The starting design was a 113-residue nanobody with no confidently predicted way of sitting on its target, a DNA polymerase beta domain protein from Desulfurobacteriaceae.

Target sequence: MKGADVVRLLREKKDYLRREFGVKELLLFGSFARGDEGEESDVDLVVEFFPEYETFRNYMALKGYLEELLGRPLDLLVKGGIKRHFLTEIEKEALNV

Starting nanobody: DVQLVESGGGLVQPGGSLRLSCAASESISSILVMAWYRQGPGEQRELVAVIHSDGGPLYADSVKGRFTISRDNAKNMVYLLMSNLRPEDTAVYYCNRSTGAPWGQGTQVTVSS

Computed backbone of the complex, before any changes:
């Protein structure tokens, strides 16, 4: 699975993610965004939820859904939980989905 | 793969405190999300807290305000400070990265009623 495949799958589900999980923004970063992923690479995502959806239960549900959709382990970061400097670095390479 | 060894569990009275430690065999500074899980008697393993590499934590409602997750990347350690412990917190506690496996042996926490 390549980064373009990840982006395509996530974009196909964009309306569902917004409706069911309150996903306002979803960014792909890391090896899949850079195009240097290996066979064992985790998928790295940053999510921004609408405020009423930023809950632990919803985070867990989204993580489980996306891991199932992508068939790979997922590092899922919540935008509000990331220090500004780290988010700036992520945004330099991130792909908006 | 990173090897993770949990410690710090024990028998404690309700209202007591424990600090769990998780020692990693390799640097954790590149691991984006670390977590603590627990598995009570006859229960499925559940996530109780996560911490981002350069960010704040998220907590399950059942432990929010009582547990504090932290990480020390320089020492390759993850901690769970548990306070105001209750009998329902009785479980084997596991440290892991958020992507799962492999699991360590865990550390038993028993809160006697």
């Amino acid at each position: 699975m390549k980064g373009a495949d990840v982006v395509r799958l996530l974009r196909e589900k964009k309306d569902y993610l917004r409706r069911e999980f309150g996903v306002k923004e979803l960014l792909l970063f890391g090896s899949f965004a850079r195009g240097d992923e290996g066979e064992e690479s985790d998928v790295d995502l940053v999510v921004e939820f609408f405020p009423e959806y930023e809950t632990f239960r919803n985070y867990m549900a989204l993580k489980g859904y996306l891991e199932e959709l992508l068939g790979r382990p997922l590092d899922l970061l919540v935008k509000g939980g990331i220090k500004r400097h780290f988010l700036t670095e992520i945004e330099k390479e991130a792909l908006n989905v | 793969d990173v090897q993770l060894v949990e410690s710090g569990g024990g028998l404690v009275q309700p209202g007591g405190s424990l600090r769990l430690s998780c020692a990693a065999s390799e640097s954790i500074s590149s691991i984006l999300v670390m977590a603590w899980y627990r598995q009570g008697p006859g229960e499925q393993r559940e996530l109780v807290a996560v911490i981002h590499s350069d960010g704040g934590p998220l907590y399950a409602d059942s432990v929010k305000g009582r547990f504090t997750i932290s990480r020390d990347n320089a020492k390759n350690m993850v901690y769970l400070l548990m306070s105001n412990l209750r009998p329902e917190d009785t479980a084997v506690y596991y440290c892991n990265r958020s992507t799962g496996a492999p699991w360590g042996q865990g550390t038993q926490v028993t809160v006697s009623s």

Every structure here was computed, and every outcome reflects a rating of the predicted interface rather than a measurement. Residues are numbered sequentially along each chain, without an antibody numbering scheme. Each trial was compared with the baseline, the best design up to that point.

## Trial 1: Leu58→Arg

Swapping the binder's Leu58, in CDR2, for arginine made the modelled interaction weaker. A hydrophobic side chain had become a long, positively charged one, but neither version had a reliable pose, so no contact could explain the decline. The starting design remained the baseline.

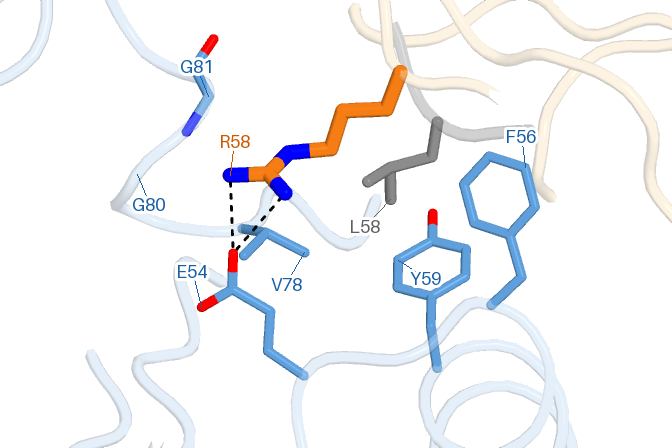
Leu58→Arg near the target's Phe56, Tyr59 and Val78, with the old side chain in gray, the new one in orange and target residues in blue. The close-ups each come from a single predicted structure, whose polar contacts are dashed; the text counts only contacts that most of the models share.

## Trial 2: Leu58→Val

With valine at the same binder position, the design also ranked worse. Valine is hydrophobic like leucine but shorter, so hydrophobicity alone was apparently not enough. The pose remained uncertain, and leucine stayed.

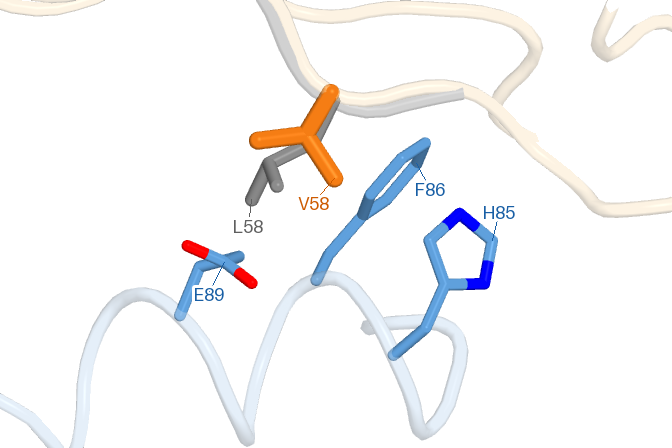
Leu58→Val, with the old binder laid onto the new pose, near the target's His85, Phe86 and Glu89.

## Trial 3: Thr99→Tyr

Thr99→Tyr, in the binder's CDR3, weakened the modelled interaction. It kept a hydroxyl group but moved it to the end of a large aromatic ring. With no dependable placement before or after, the cause was unclear, and the swap was dropped.

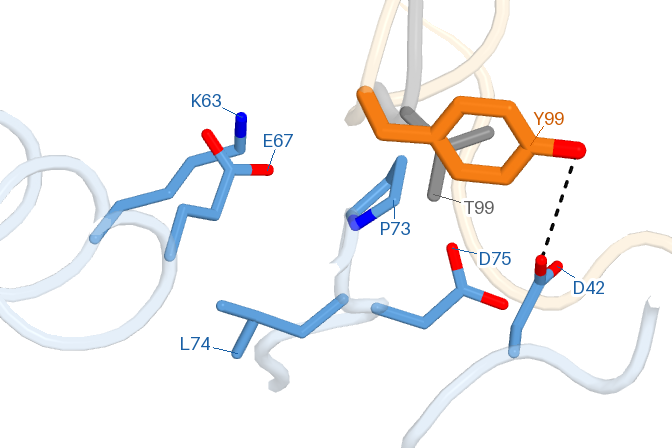
Thr99→Tyr near the target's Asp42, Pro73, Leu74 and Asp75.

## Trial 4: Ser53→Asn and Gly55→Arg

Together, Ser53→Asn and Gly55→Arg in the binder's CDR2 ranked worse. They added polar bulk and a charge while removing a flexible glycine. The nanobody still had no settled position, and neither swap could be singled out. Both were discarded.

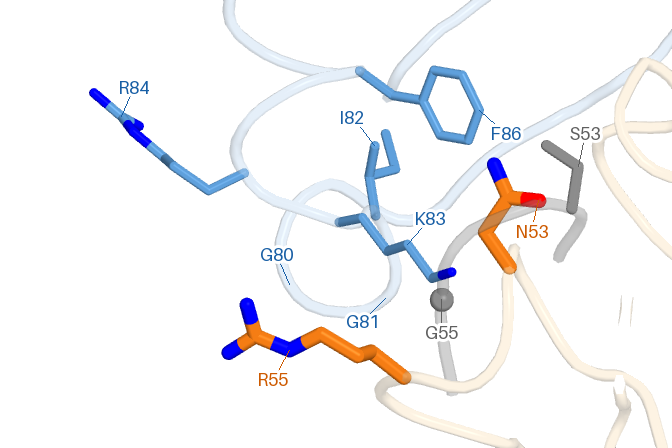
Ser53→Asn and Gly55→Arg near the target's Gly81, Lys83, Arg84 and Phe86.

## Trial 5: Val33→Ile

The modelled interaction grew stronger with Val33→Ile in the binder's CDR1. The valine design had lacked a trustworthy pose, whereas Ile33 lay against the target's Asp75, Leu76 and Leu77, consecutive residues of a strand. Isoleucine keeps valine's branched shape and adds one carbon, which may have supplied the reach to fit this partly hydrophobic surface. This design became the baseline.

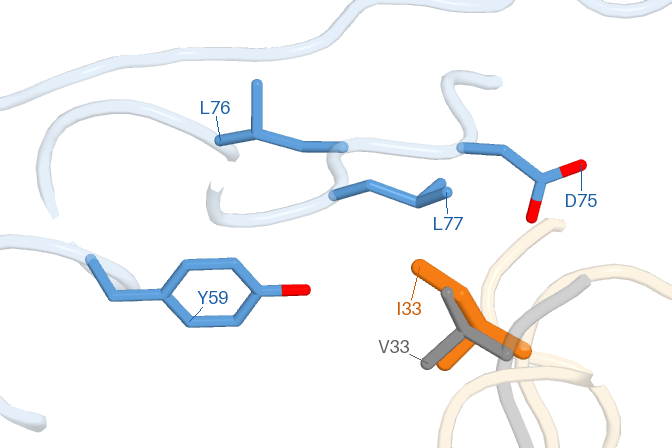
Val33→Ile beside the target's Tyr59, Asp75, Leu76 and Leu77.

## Trial 6: Gly100→Arg

Gly100→Arg in the binder's CDR3 ranked far worse. The glycine had made no consistent contact with the target, yet its replacement left the pose uncertain. Glycine permits backbone angles that other residues resist, so the effect may have come through the shape of the loop. The baseline was unchanged.

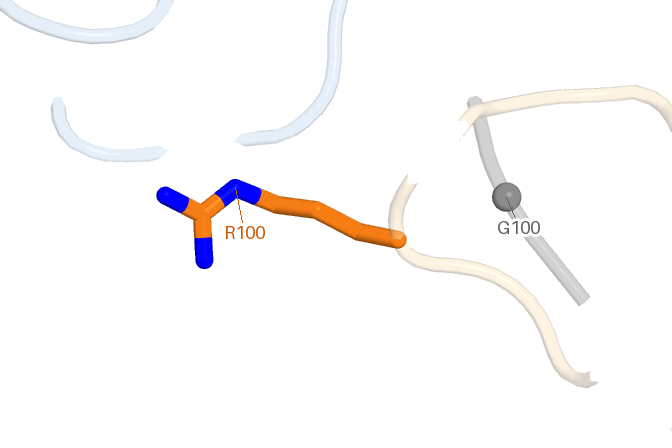
Gly100→Arg, with the variant laid onto the earlier design's pose and no target residue close enough to be drawn.

## Trial 7: His52→Gln and Asp54→Ala

Pairing His52→Gln with Asp54→Ala in the binder's CDR2 strengthened the modelled interaction. His52 had rested against the target's Leu77 and Gly81 and hydrogen-bonded to the Gly81 backbone. Gln52 kept the Leu77 contact and bonded to the backbones of both Val78 and Gly81, a role suited to a flexible amide that can donate and accept hydrogen bonds.

The binder's Asp54 had bonded to the backbone of the target's Lys83 and touched Lys83 and Phe86. Ala54 bonded to that backbone through its own main chain and still met Phe86, now without a charge beside the ring. Elsewhere, the binder's Leu32 gained contact with the target's Phe86, while its Leu58 lost contact with the target's Val78. Both swaps were carried forward, though their contributions could not be separated.

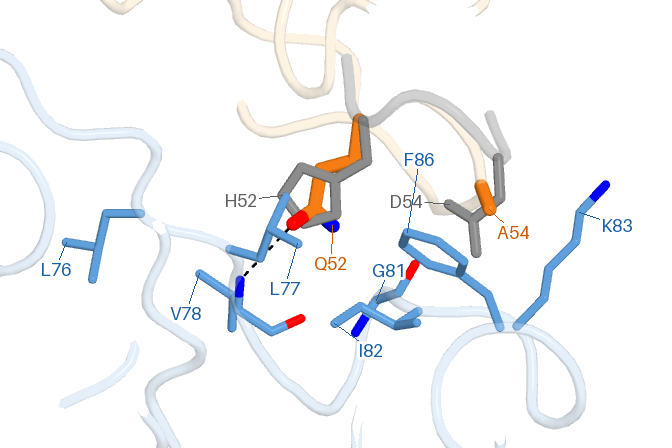
His52→Gln and Asp54→Ala beside the target's Leu77, Val78, Gly81, Lys83 and Phe86.

## Trial 8: Ser98→Ala and Thr99→Leu

A much weaker modelled interaction followed Ser98→Ala and Thr99→Leu in the binder's CDR3. Ser98 had hydrogen-bonded to the target's Asp75 and, through its backbone, to Lys63. Thr99 had bonded to the target's Asp42 while nestling against it, Pro73, Leu74 and Asp75. The variant had no reliable pose. Hydroxyls are good partners for aspartates, and removing both probably cost the loop its hold. Neither swap was kept.

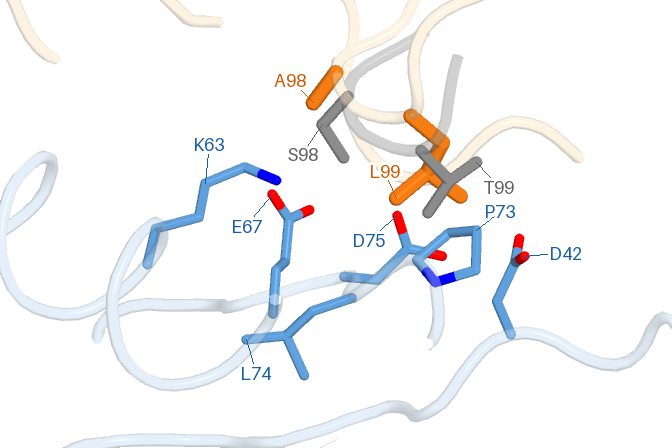
Ser98→Ala and Thr99→Leu near the target's Asp42, Lys63, Pro73 and Asp75.

## Trial 9: Gly100→Arg

Repeated on the newer baseline, the binder's Gly100→Arg swap again ranked far worse. As before, the glycine had no lasting target contact, and arginine left the placement in doubt. Contacts did not explain this, although a change in backbone shape could have disturbed the neighboring Ser98 and Thr99. Glycine was retained.

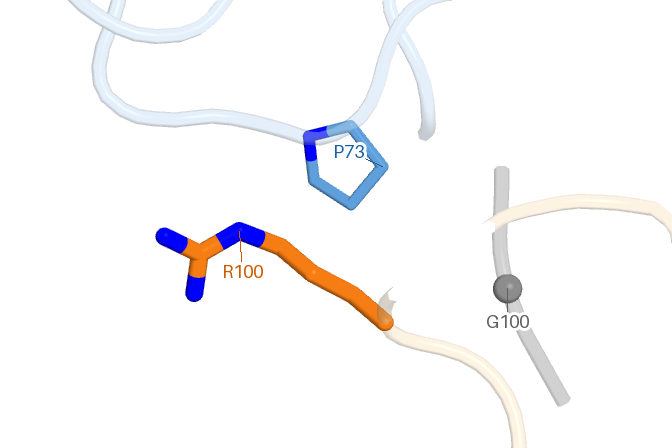
Gly100→Arg, with the variant laid onto the earlier design's pose, near the target's Pro73.

## Trial 10: Ser53→Ile

The design ranked better with Ser53→Ile in the binder's CDR2. Serine had only grazed the target's Phe86, a helix residue, whereas isoleucine packed against it. A larger nonpolar side chain can cover more of an aromatic ring, which probably accounted for the gain. The polar asparagine in trial 4 had shown no such benefit, though it came with another swap and an uncertain pose. Ile53 joined the baseline.

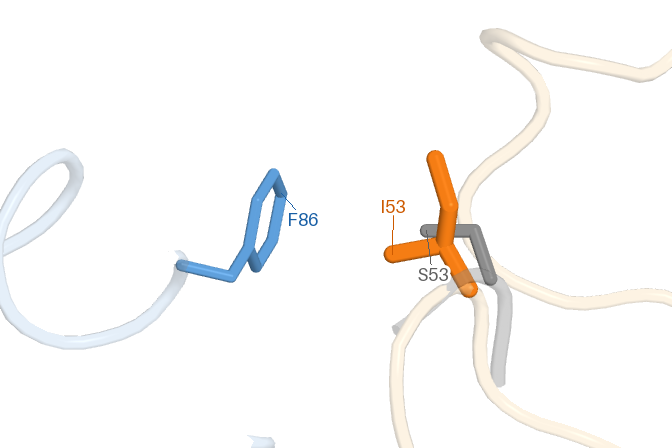
Ser53→Ile beside the target's Phe86.

## Trial 11: Leu32→Met and Ile33→Gly

Combining Leu32→Met and Ile33→Gly in the binder's CDR1 sharply weakened the modelled interaction. Leu32 had sat against the target's Phe29, Asp44 and Asp75, with Ile33 covering the Asp75 to Leu77 stretch. Afterwards, the nanobody could not be placed with confidence. Glycine removed a whole side chain, a plausible cause, but the more flexible methionine may also have contributed. The pair was rejected.

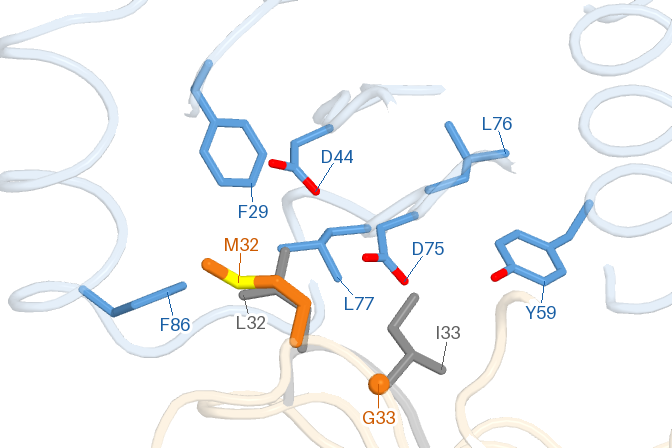
Leu32→Met and Ile33→Gly near the target's Phe29, Asp44, Asp75 and Leu77.

## Trial 12: Gly55→Leu and Leu58→Gly

The binder carrying Gly55→Leu and Leu58→Gly in CDR2 ranked far worse. Gly55 had only brushed the target's loop from Gly81 to Lys83, while Leu58 had leaned on the target's helical Phe56 and Tyr59. The variant's pose was unreliable. Losing leucine's contact with two aromatic rings, restricting the loop at position 55, or both could have been responsible. The baseline stood.

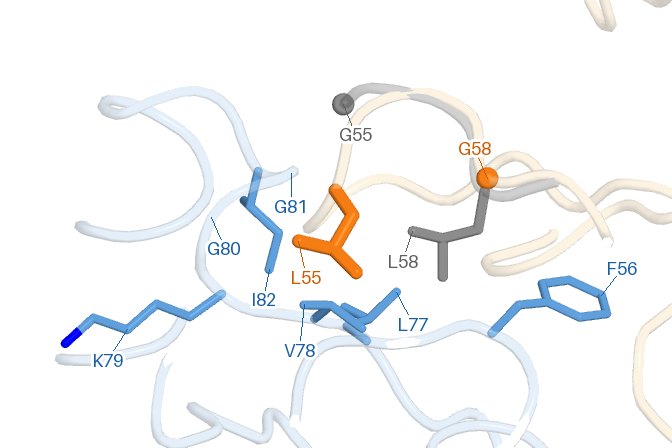
Gly55→Leu and Leu58→Gly, with the variant laid onto the earlier design's pose, near the target's Phe56, Val78, Gly81 and Ile82.

## Trial 13: Leu58→Tyr

Leu58→Tyr in the binder made the modelled interaction much weaker. Leucine had reached both Phe56 and Tyr59 of the target, but tyrosine reached only Phe56. Along with the arginine, valine and glycine variants, this suggested a site that preferred leucine's particular size and nonpolar shape. Leucine was kept.

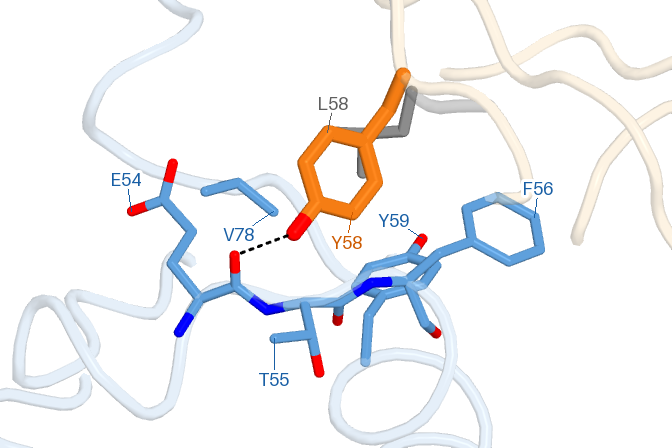
Leu58→Tyr beside the target's Phe56, Tyr59 and Val78.

## Trial 14: Tyr59→Ser

Replacing the binder's own Tyr59, in CDR2, with serine ranked far worse. Both side chains made only glancing contact with the target's Phe56, so the interface contacts did not explain the drop. The ring may have supported the nanobody's own structure next to Leu58. The swap was not adopted.

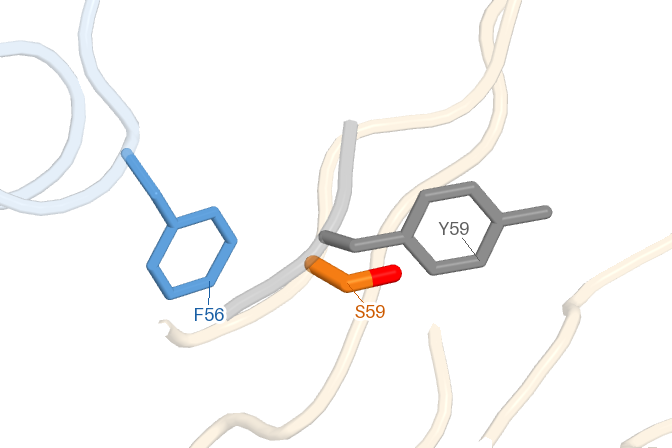
The binder's Tyr59→Ser swap near the target's Phe56.

## Trial 15: Leu32→Ile and Arg97→Tyr

The modelled interaction became far weaker with Leu32→Ile in the binder's CDR1 and Arg97→Tyr in its CDR3. Leu32 had contacted the target's Phe29, Asp44 and Asp75, and Arg97 had formed a salt bridge with the target's Asp42. No dependable pose remained. Uncharged tyrosine cannot make that bridge, and isoleucine branches closer to the backbone than leucine, so either swap might have mattered. Both were set aside.

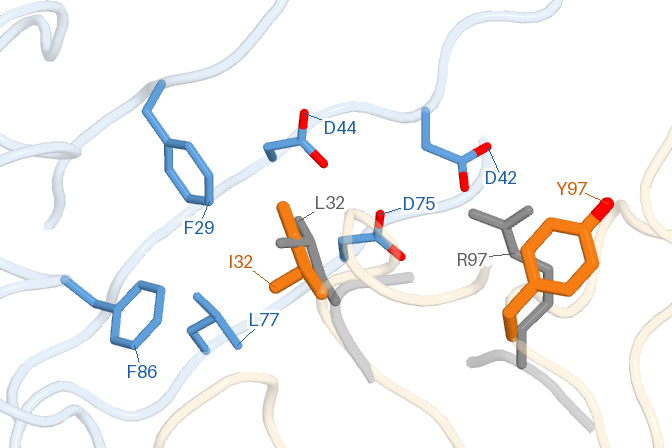
Leu32→Ile and Arg97→Tyr near the target's Phe29, Asp42, Asp44 and Asp75.

## Trial 16: Ala54→Gln and Thr99→Tyr

With Ala54→Gln in CDR2 and Thr99→Tyr in CDR3, the binder ranked far worse. Gln54 preserved alanine's main-chain bond to the target's Lys83 and its contact with Phe86. Tyr99 still touched the target's Asp42 and Pro73, but lost threonine's hydrogen bond to Asp42 and its contacts with Leu74 and Asp75. These losses pointed toward the bulky tyrosine, which had also ranked worse alone in trial 3, without ruling out an effect of glutamine. The baseline did not change.

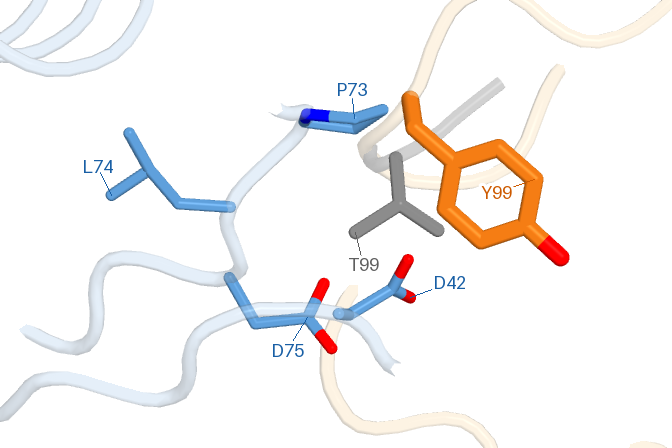
Thr99→Tyr beside the target's Asp42, Pro73, Leu74 and Asp75.

## Trial 17: Leu32→Gln and Ile33→Ser

Leu32→Gln and Ile33→Ser in the binder's CDR1 greatly weakened the modelled interaction. The original pair had covered the target's Phe29, Asp44 and Asp75 to Leu77, whereas the polar pair gave no settled pose. Despite its two aspartates, this patch seemed to favor nonpolar packing over added hydrogen-bonding groups. Leucine and isoleucine stayed.

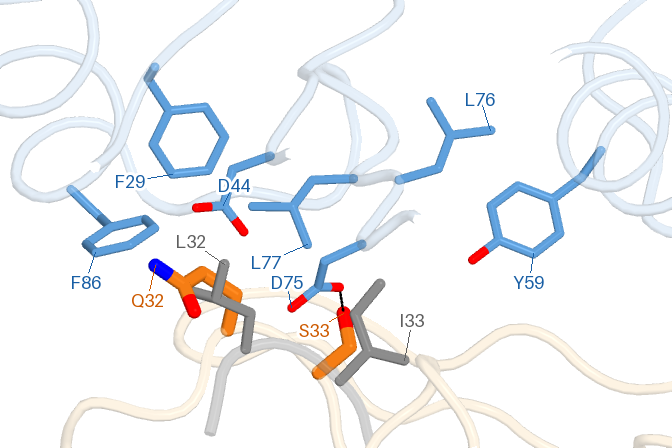
Leu32→Gln and Ile33→Ser near the target's Phe29, Asp44, Asp75 and Leu77.

## Trial 18: Ala54→Arg and Gly56→Val

Ala54→Arg together with Gly56→Val in the binder's CDR2 ranked far worse. Both positions kept their main-chain hydrogen bonds, to the target's Lys83 and Gly81 respectively. Arg54 lay against Lys83 instead of Phe86, Val56 added contact with Gly81, and the binder's Leu32 newly touched the target's Leu77. The added contacts may have been outweighed by lost aromatic packing, like charges lying together, or strain from replacing glycine. Neither swap was carried forward.

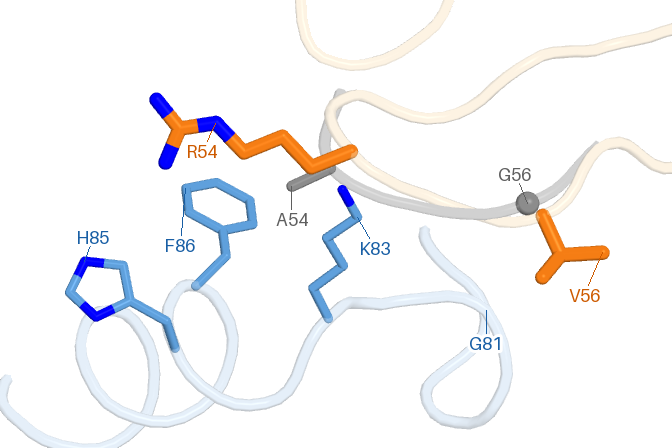
Ala54→Arg and Gly56→Val beside the target's Gly81, Lys83, His85 and Phe86.

## What the target wants

The best design was the one from trial 10, carrying Val33→Ile, His52→Gln, Ser53→Ile and Asp54→Ala. It ranked far better than the start and had a confidently predicted interface.

Final nanobody: DVQLVESGGGLVQPGGSLRLSCAASESISSILIMAWYRQGPGEQRELVAVIQIAGGPLYADSVKGRFTISRDNAKNMVYLLMSNLRPEDTAVYYCNRSTGAPWGQGTQVTVSS

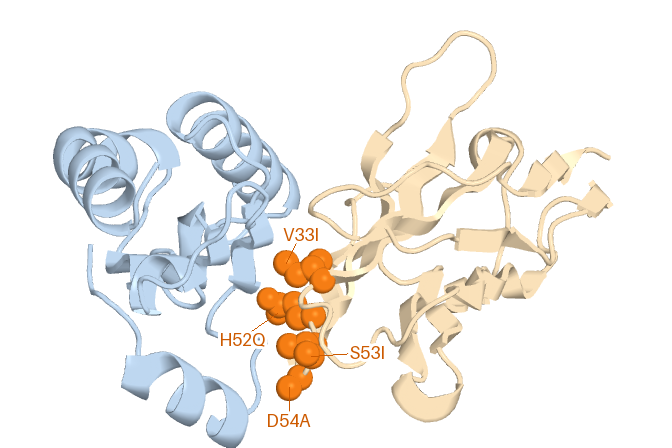
The whole final complex, with the target in pale blue, the binder in pale orange and side chains that differ from the start as orange spheres.

The predictions favored well-fitted nonpolar side chains at three sites. The binder's Leu32 and Ile33 covered the target's Phe29, Asp44 and Asp75 to Leu77. Its Ile53 and small Ala54 met the target's Phe86. Its Leu58 rested on the target's Phe56 and Tyr59, while framework residues Leu47 and Ala60 also touched Phe56, with Leu47 reaching the target's Met60.

For polar contacts, the models favored an amide at binder position 52, bonding to the backbone of the target's Val78 and Gly81, alongside main-chain bonds from the binder's Ala54 and Gly56. In CDR3, they favored the positive Arg97 and the small hydroxyls of Ser98 and Thr99, facing the target's Asp42 and Asp75.

On the binder, the predictions argued against arginine at 100 and against replacing Leu58, Tyr59 or Thr99. With less certainty, because the swaps came in pairs, they also disfavored polar or missing side chains at 32 and 33, long ones at 54, losing the charge at 97 or the hydroxyl at 98, and giving up the glycines at 55 and 56.